Interviewer: One alanine stands out at this site, sitting on a target helix among three aromatic side chains of the starting nanobody. The target is a YlxR domain-containing protein from Microbacteriaceae.

Target sequence: MEPVRTCIGSRARAPRSSLVRIVVRDGRLVVDETASLPGRGAWLTPSLEAFESAVKRRAFRRAFRLGSDPDPQELRDHLVARAAGTAPPTPSSTTTTGHDRTG

Starting nanobody: QWQLVESGGGLVQAGGSLRLSCTASGRTISNSYMGWYRQTAGNEREWVAFIHSKGVAAYADSVKGRFTISRDNAKNTVYLQMNSLKPEDTAVYYCARAEYDYSTYGYIFYWGQGTPVTVSS

Backbone model:
Amino acid sequence: MEPVRTCIGSRARAPRSSLVRIVVRDGRLVVDETASLPGRGAWLTPSLEAFESAVKRRAFRRAFRLGSDPDPQELRDHLVARAAGTAPPTPSSTTTTGHDRTG
Amino acid sequence: QWQLVESGGGLVQAGGSLRLSCTASGRTISNSYMGWYRQTAGNEREWVAFIHSKGVAAYADSVKGRFTISRDNAKNTVYLQMNSLKPEDTAVYYCARAEYDYSTYGYIFYWGQGTPVTVSS
């Protein structure tokens, strides 16, 4: 069974593989891509909604035991670019219409 | 059922400008990433710009400072303003919608049919 972690933003439990590990470096929030960097970490659903919820609640400051809020801008930019980069590089050649994918 | 329809492509001289539009039908874009990708013959699609419903945007390095993405949620439309166009910007431009799916823990992408842009030297 895959390990489960709580997302710092949504507070929902999710498989570790669906989350990114966040650490603080020089007062800035950064992604620990390999989940191997030393020190305190937080787990985040890689969505802007979860991230902005955590920022609004000052959850990163509390989780990292900081005197002031860490700078969120680098992580914010990363999350947008990360979402963009998950697009399939060779999508189907058929005429594309949106289908409801909820099921 | 719903779809994305791009418009605004065409032929333009280097240094010129174009504005692309992408209108979603049948479903609001207000809770998703919207973006633009482009593709040249024989190559994979590459990311150009993405924007979230709250207006947070990001751009590929090759277009930063020249392209601006924006959205009008009331018109269910996203725009790409392309300034200072170069011949290497020649491509078919595709509108994309990305929606996070908690059942798969990933983004599901939906695409328009594409609008061709040609930048002549």

Designer: That is target Ala83, and the rings are the binder's Tyr33, Phe50 and Tyr107, numbered sequentially along each chain rather than by an antibody scheme. However believable, all structures and binding effects here are computed, not measured.

Interviewer: How does the first candidate fare, with K54S and V56H in CDR2 and F109H in CDR3?

Designer: It is a predicted gain and becomes the parent, the design that candidates build on and are compared with. Phe109 lies against target Thr86, Ala87 and Pro88, whereas His109, in a shifted pose, hydrogen-bonds to the Ala83 backbone. His56 still meets target Arg76, and Ser54 gives up a faint contact with target Glu52. The new bond, which phenylalanine's ring cannot make, may contribute.

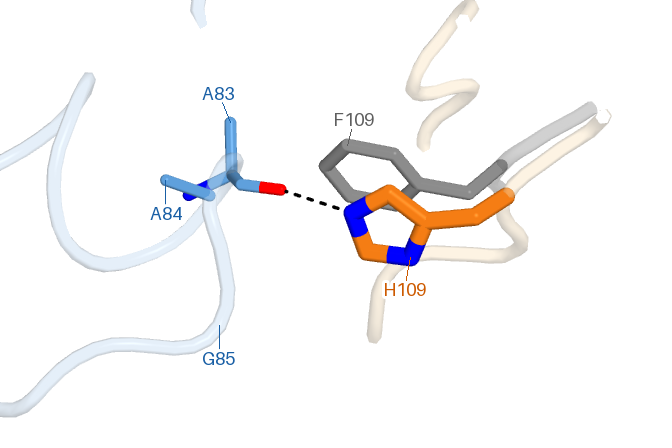
F109H near target Ala83, Ala84 and Gly85, with the old side chain gray, the new orange and the target blue. Only one of the repeated predictions is pictured each time, with dashes for its possible hydrogen bonds; a bond that most other predictions lack is treated as absent in the text.

Interviewer: What about A98G, Y100M and Y105L, all in CDR3?

Designer: That candidate scores far below the parent. Ala98 loses target Ala83, Tyr100 loses the target's Thr45 to Ser47 loop, and Tyr105 loses target Ser18. The nanobody sits differently, with Met100 just grazing target Gln73. Flexible chains may replace broad rings poorly here.

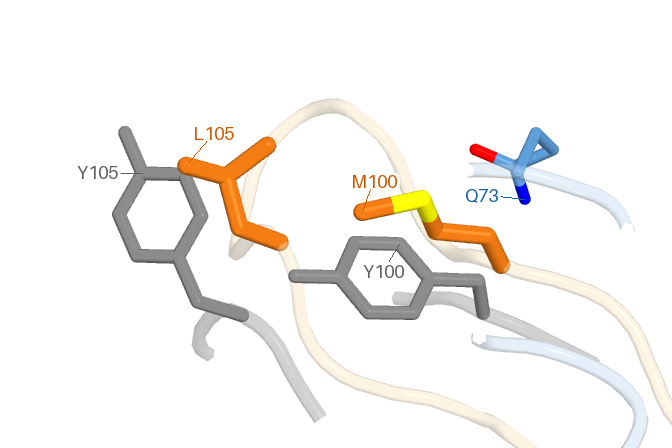
Y100M and Y105L, with target Gln73.

Interviewer: And Y100D, Y105R and Y107L?

Designer: A large predicted loss, with no reliable placement on the target. In the parent, Tyr107 rests against target Arg82 and Ala83 and hydrogen-bonds to the backbone of target Leu48. Leucine has no hydroxyl, and the other mutations put charges where rings pack.

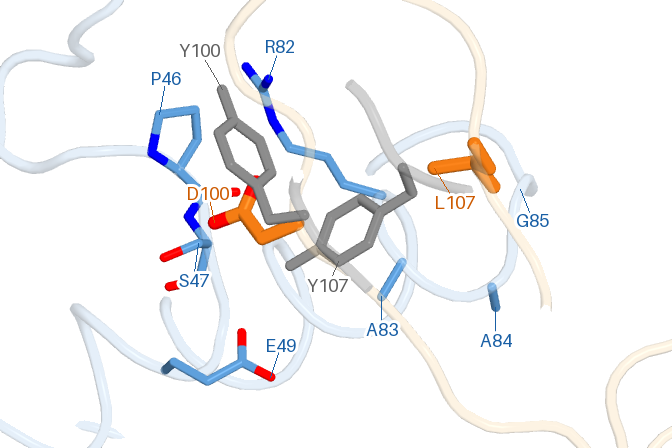
Y107L and Y100D on the parent's pose, near target Pro46, Ser47, Arg82 and Ala83.

Interviewer: Suppose those positions take Y100F, Y105H and Y107S.

Designer: The set is predicted to be very harmful. Two positions keep rings, but serine is probably too short to span target Leu48 and Ala83 as Tyr107 does. With no dependable pose, that is only an inference.

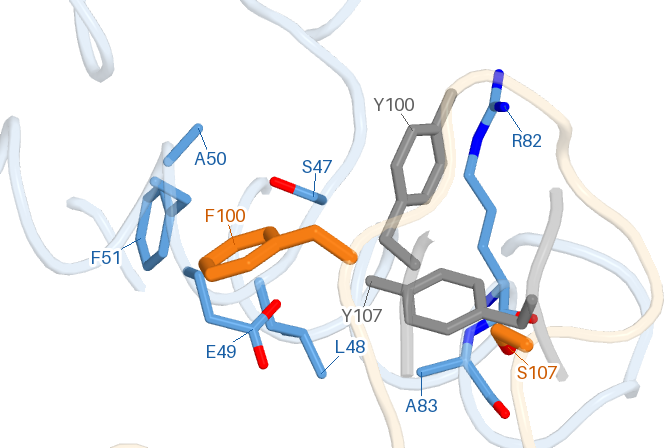
Y100F and Y107S on the parent's pose, near target Ser47, Leu48 and Ala83.

Interviewer: What do A98V and Y105W do?

Designer: They bring a large predicted loss and leave the pose uncertain. Both add bulk, where Ala98 meets target Ala83 and Tyr105 meets target Ser18, so crowding at either spot is possible.

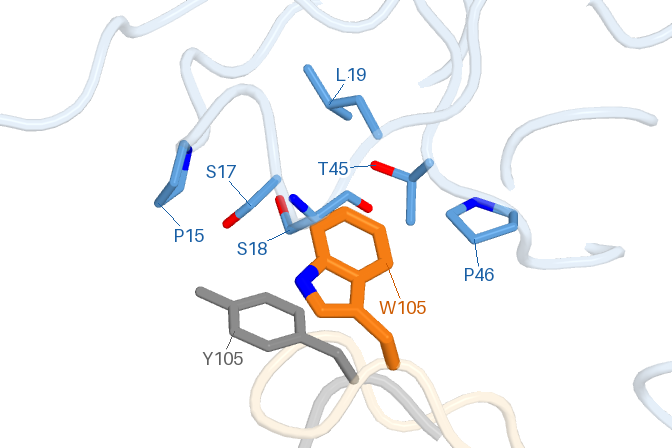
Y105W on the parent's pose, near target Pro15 and Ser18.

Interviewer: How about Y100S with Y105N?

Designer: This pair is predicted to be strongly deleterious, and no clear arrangement emerges. Small polar side chains presumably cannot cover the target's Thr45 loop and Ser18 as the two tyrosines do.

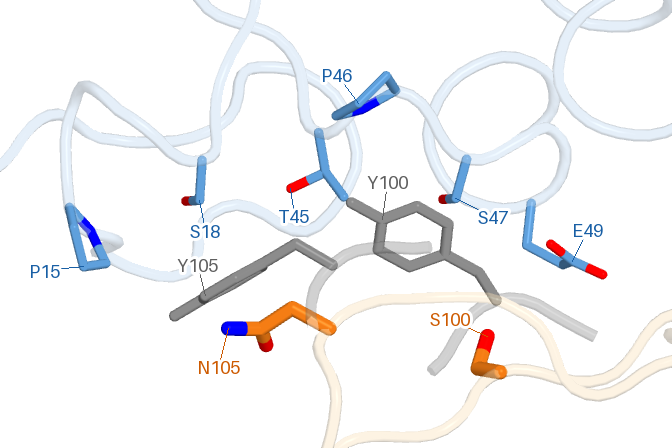
Y100S and Y105N on the parent's pose, near target Ser18, Thr45 and Pro46.

Interviewer: And A98K with H109F?

Designer: It scores far below the parent, without a trustworthy pose. Both parent residues touch target Ala83. Lysine puts a long, charged chain in place of a methyl group, while phenylalanine cannot keep histidine's hydrogen bond. Either could be responsible.

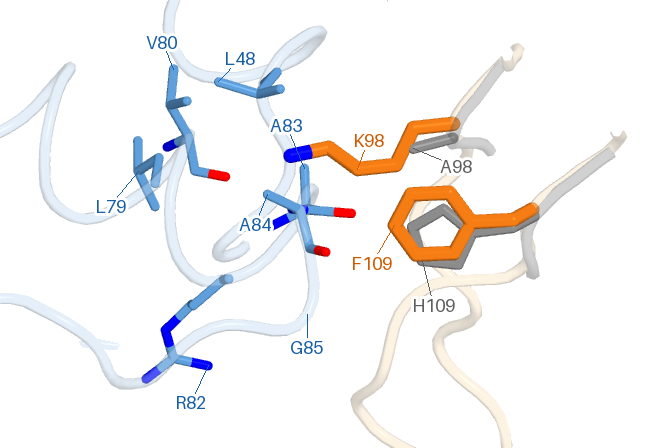
H109F and A98K on the parent's pose, around target Ala83.

Interviewer: What happens with H52Y in CDR2, plus Y102L and Y105N in CDR3?

Designer: The predicted loss is large. In the parent, His52 touches target Glu52, Tyr102 target Thr45, and Tyr105 target Ser18. Three separate contacts are altered, and the candidate's placement is too doubtful to show which matters.

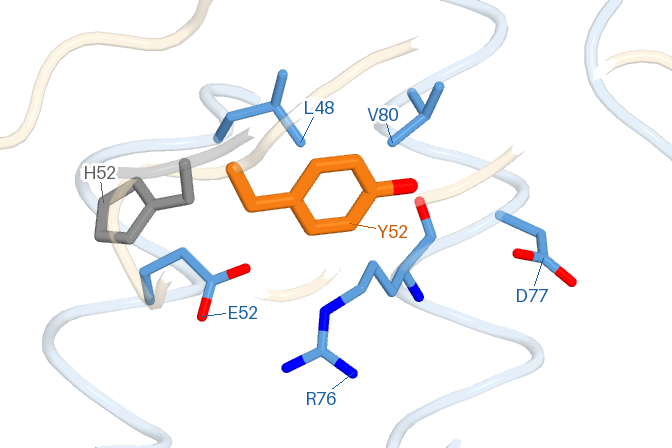
H52Y on the parent's pose, near target Leu48, Glu52 and Arg76.

Interviewer: Where do Y100L, Y102M and Y107I land?

Designer: They score far below the parent. In a different pose, Leu100 and Met102 leave the target's Thr45 loop for its Leu48 and Glu52, respectively. Ile107 keeps target Ala83 but lacks the backbone hydrogen bond. Hydrophobicity alone seems a poor substitute for these tyrosines.

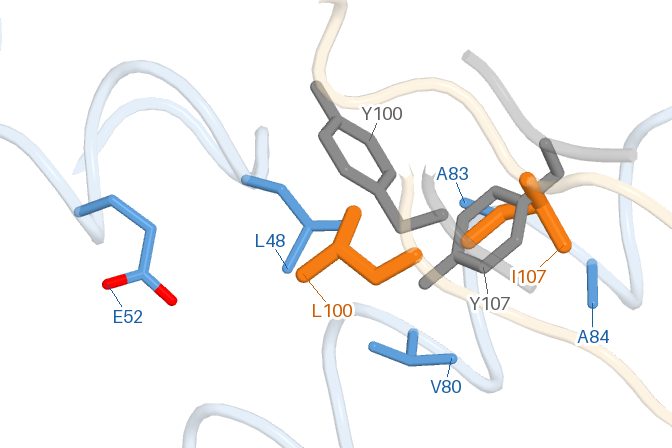
Y107I and Y100L, with target Leu48, Glu52 and Ala83.

Interviewer: What of H56A with Y100F?

Designer: Together they are predicted to be harmful. Ala56 only brushes target Arg76, where histidine packs, and Phe100 holds target Thr45 and Pro46 but not Ser47. The shifted pose brings binder Asn31 against target Glu49, apparently too little compensation.

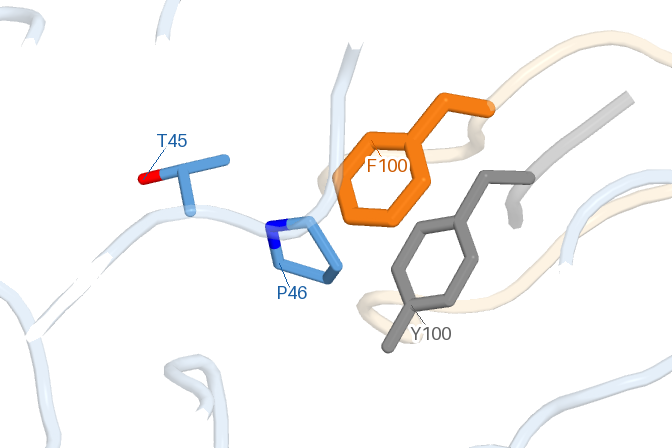
Y100F beside target Thr45 and Pro46.

Interviewer: And Y102I, Y107F and H109L?

Designer: That combination is predicted to be highly deleterious, and its pose is unresolved. Tyr107 and His109 both hydrogen-bond to the target backbone, which neither new side chain can do. Removing the Tyr102 ring from target Thr45 may add to the cost.

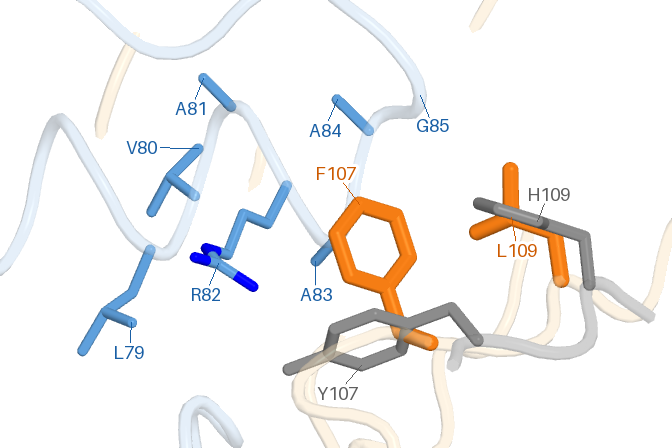
Y107F and H109L on the parent's pose, near target Arg82, Ala83 and Ala84.

Interviewer: How do Y33H in CDR1 and F50M in CDR2 compare?

Designer: They score below the parent. The pose shifts, and His33 keeps target Leu48 while trading tyrosine's hydrogen bond with target Glu52 for one with Glu49. Met50 meets target Val80 and Ala83, where Phe50 covers Ala83 and Ala84. A flat ring may suit those small alanines better.

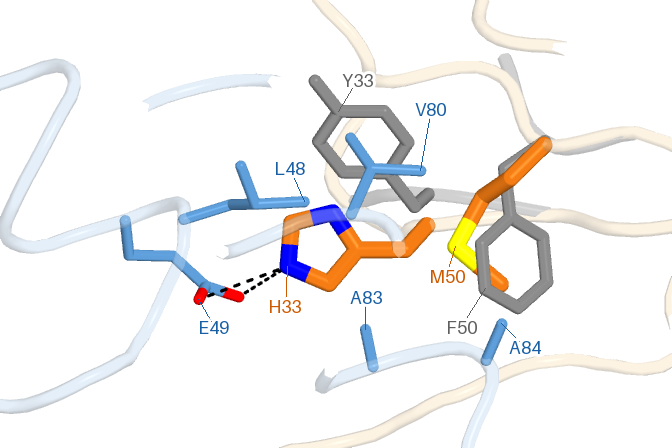
Y33H and F50M, with target Leu48, Glu49, Val80 and Ala83.

Interviewer: What about Y33N, A58V and H109Y?

Designer: A large predicted loss, with no convincing pose. Position 33 shrinks beside target Leu48 and Glu52, while larger residues replace CDR2's Ala58 against target Val80 and His109 against target Ala83. Their effects cannot be separated here.

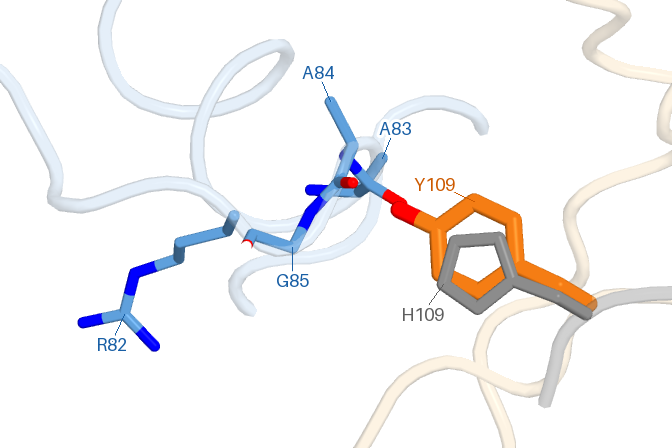
H109Y on the parent's pose, beside target Arg82 to Gly85.

Interviewer: And Y100L, Y102R and H109T?

Designer: These are predicted to be very harmful, leaving the placement unclear. Two rings disappear from around target Thr45, and threonine may be too short to reach the target's Ala83 backbone as histidine does.

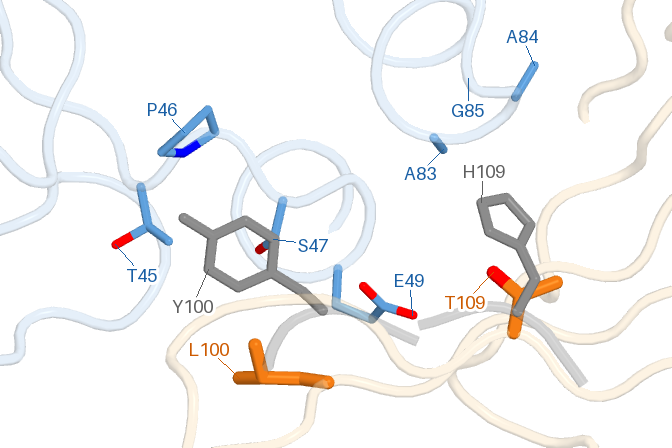
H109T and Y100L on the parent's pose, near target Thr45, Pro46 and Ala83.

Interviewer: How does Y33N do alongside H52L?

Designer: The pair is predicted to be beneficial, and this candidate becomes the parent. With a shift in pose, Asn33 stays on target Leu48 and hydrogen-bonds to target Glu49 instead of Glu52. Leu52 keeps histidine's contact with target Glu52 and adds Leu48, a plausible hydrophobic match. Y33N also appears in a losing candidate, so its partners seem to matter.

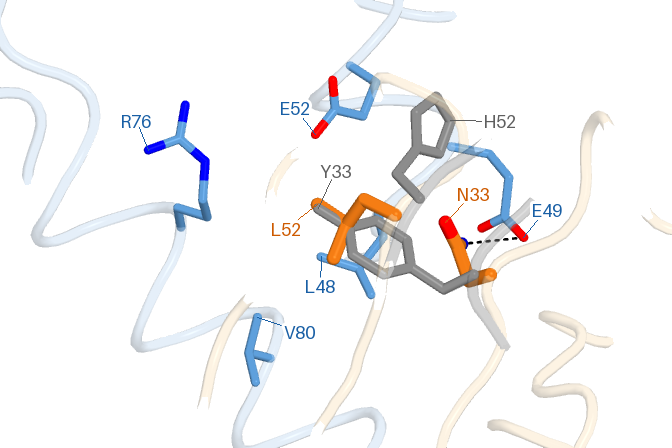
Y33N and H52L, with target Leu48, Glu49 and Glu52.

Interviewer: What comes of F50A and H56E?

Designer: A predicted loss. Glu56 stays against target Arg76 and adds a salt bridge, and the shifted pose lets binder Ser53 hydrogen-bond to target Glu52. But Ala50 loses the ring's contacts with target Ala83 and Ala84, which probably outweighs those polar additions.

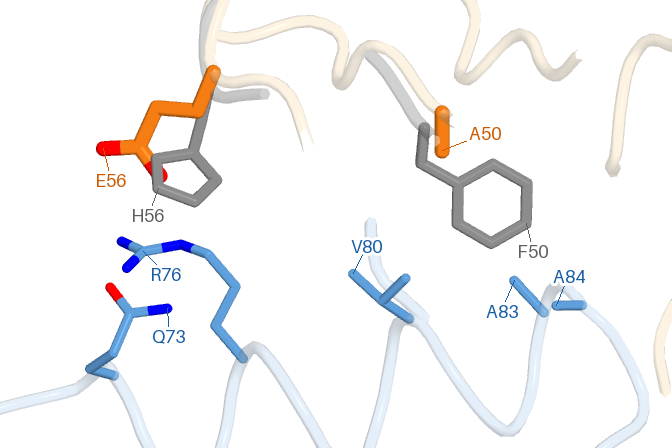
H56E and F50A, with target Arg76, Ala83 and Ala84.

Interviewer: And N33D, S54Y and H56L?

Designer: They are predicted to be helpful, and all three pass into the parent. Tyr54 hydrogen-bonds to target Glu52, as Ser54 now does, but also packs against it. Leu56 takes over the contact with target Arg76. Asp33 loses the bond to target Glu49 and hardly reaches Leu48. As the pose shifts, binder Trp47 and Ala58 leave target Val80, and Trp47 picks up target Thr86. The extra packing from Tyr54 may help, though no candidate isolates it.

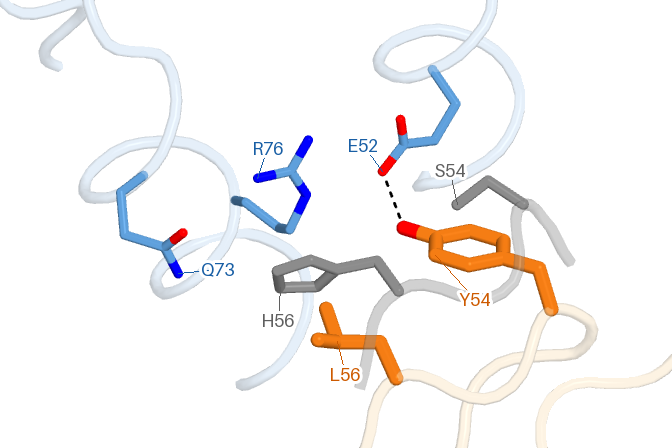
S54Y and H56L, with target Glu52, Gln73 and Arg76.

Interviewer: What about Y54S, Y102T and H109Y?

Designer: That candidate scores far below the parent. Ser54 lets go of target Glu52, and Thr102 loses tyrosine's marginal contacts around target Thr45. Yet Tyr109 keeps the bond to target Ala83, and the shifted pose adds a salt bridge from binder Arg27 to target Asp100. The contacts do not fully explain so large a drop.

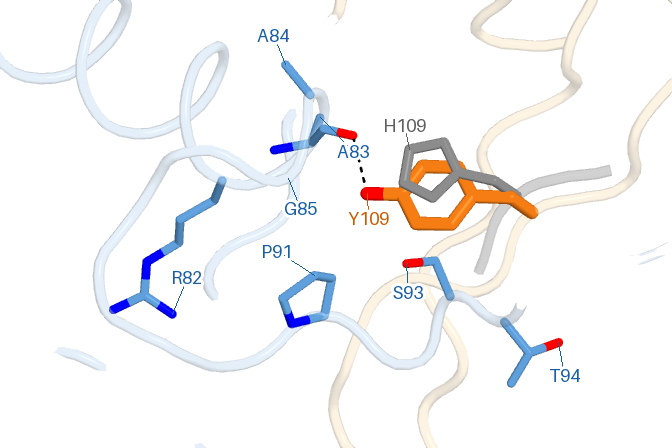
H109Y, with target Ala83, Gly85 and Pro91.

Interviewer: And D33K, Y54L and Y105E?

Designer: The predicted loss is large, and no pose is credible. Leucine cannot make Tyr54's hydrogen bond to target Glu52, glutamate replaces a ring lying on target Pro15 and Ser18, and the charge reverses near target Leu48. Any of these could contribute.

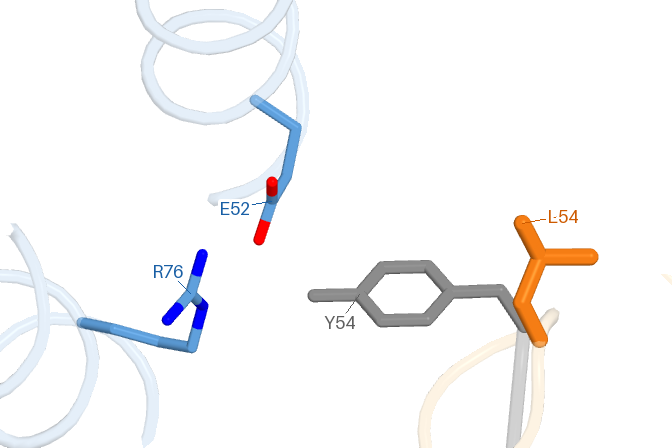
Y54L on the parent's pose, near target Glu52 and Arg76.

Interviewer: Which design is best overall?

Designer: The one carrying Y33D, H52L, K54Y, V56L and F109H relative to the start. It scores far above the starting nanobody, and its interface is predicted with confidence.

Final sequence: QWQLVESGGGLVQAGGSLRLSCTASGRTISNSDMGWYRQTAGNEREWVAFILSYGLAAYADSVKGRFTISRDNAKNTVYLQMNSLKPEDTAVYYCARAEYDYSTYGYIHYWGQGTPVTVSS

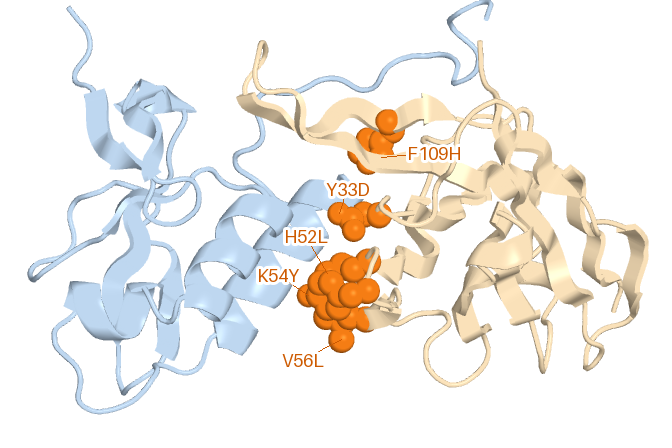
The whole final complex, with the target pale blue, the binder pale orange and side chains that differ from the start as orange spheres.

Interviewer: So what does this target want from a binder?

Designer: The predictions favor rings that cover small residues and hydrogen-bond to exposed backbone. On the target's Val80 to Ala84 stretch, the binder's Phe50 supplies a flat face, His109 bonds to Ala83, and framework Tyr37 bonds to Ala84, with Trp47 alongside. Binder Tyr107 links that helix to the backbone of target Leu48, while Tyr100 covers the target's Thr45 loop and Tyr105 its Pro15 and Ser18.

In CDR2, they favor leucines at 52 and 56, against target Leu48 and Arg76, and a tyrosine at 54 for target Glu52. They disfavor replacing several CDR3 tyrosines at once, changing Ala98, or giving up the Phe50 ring, even with a new salt bridge elsewhere. Every candidate changes several residues, so these preferences are firmer for combinations than for single positions.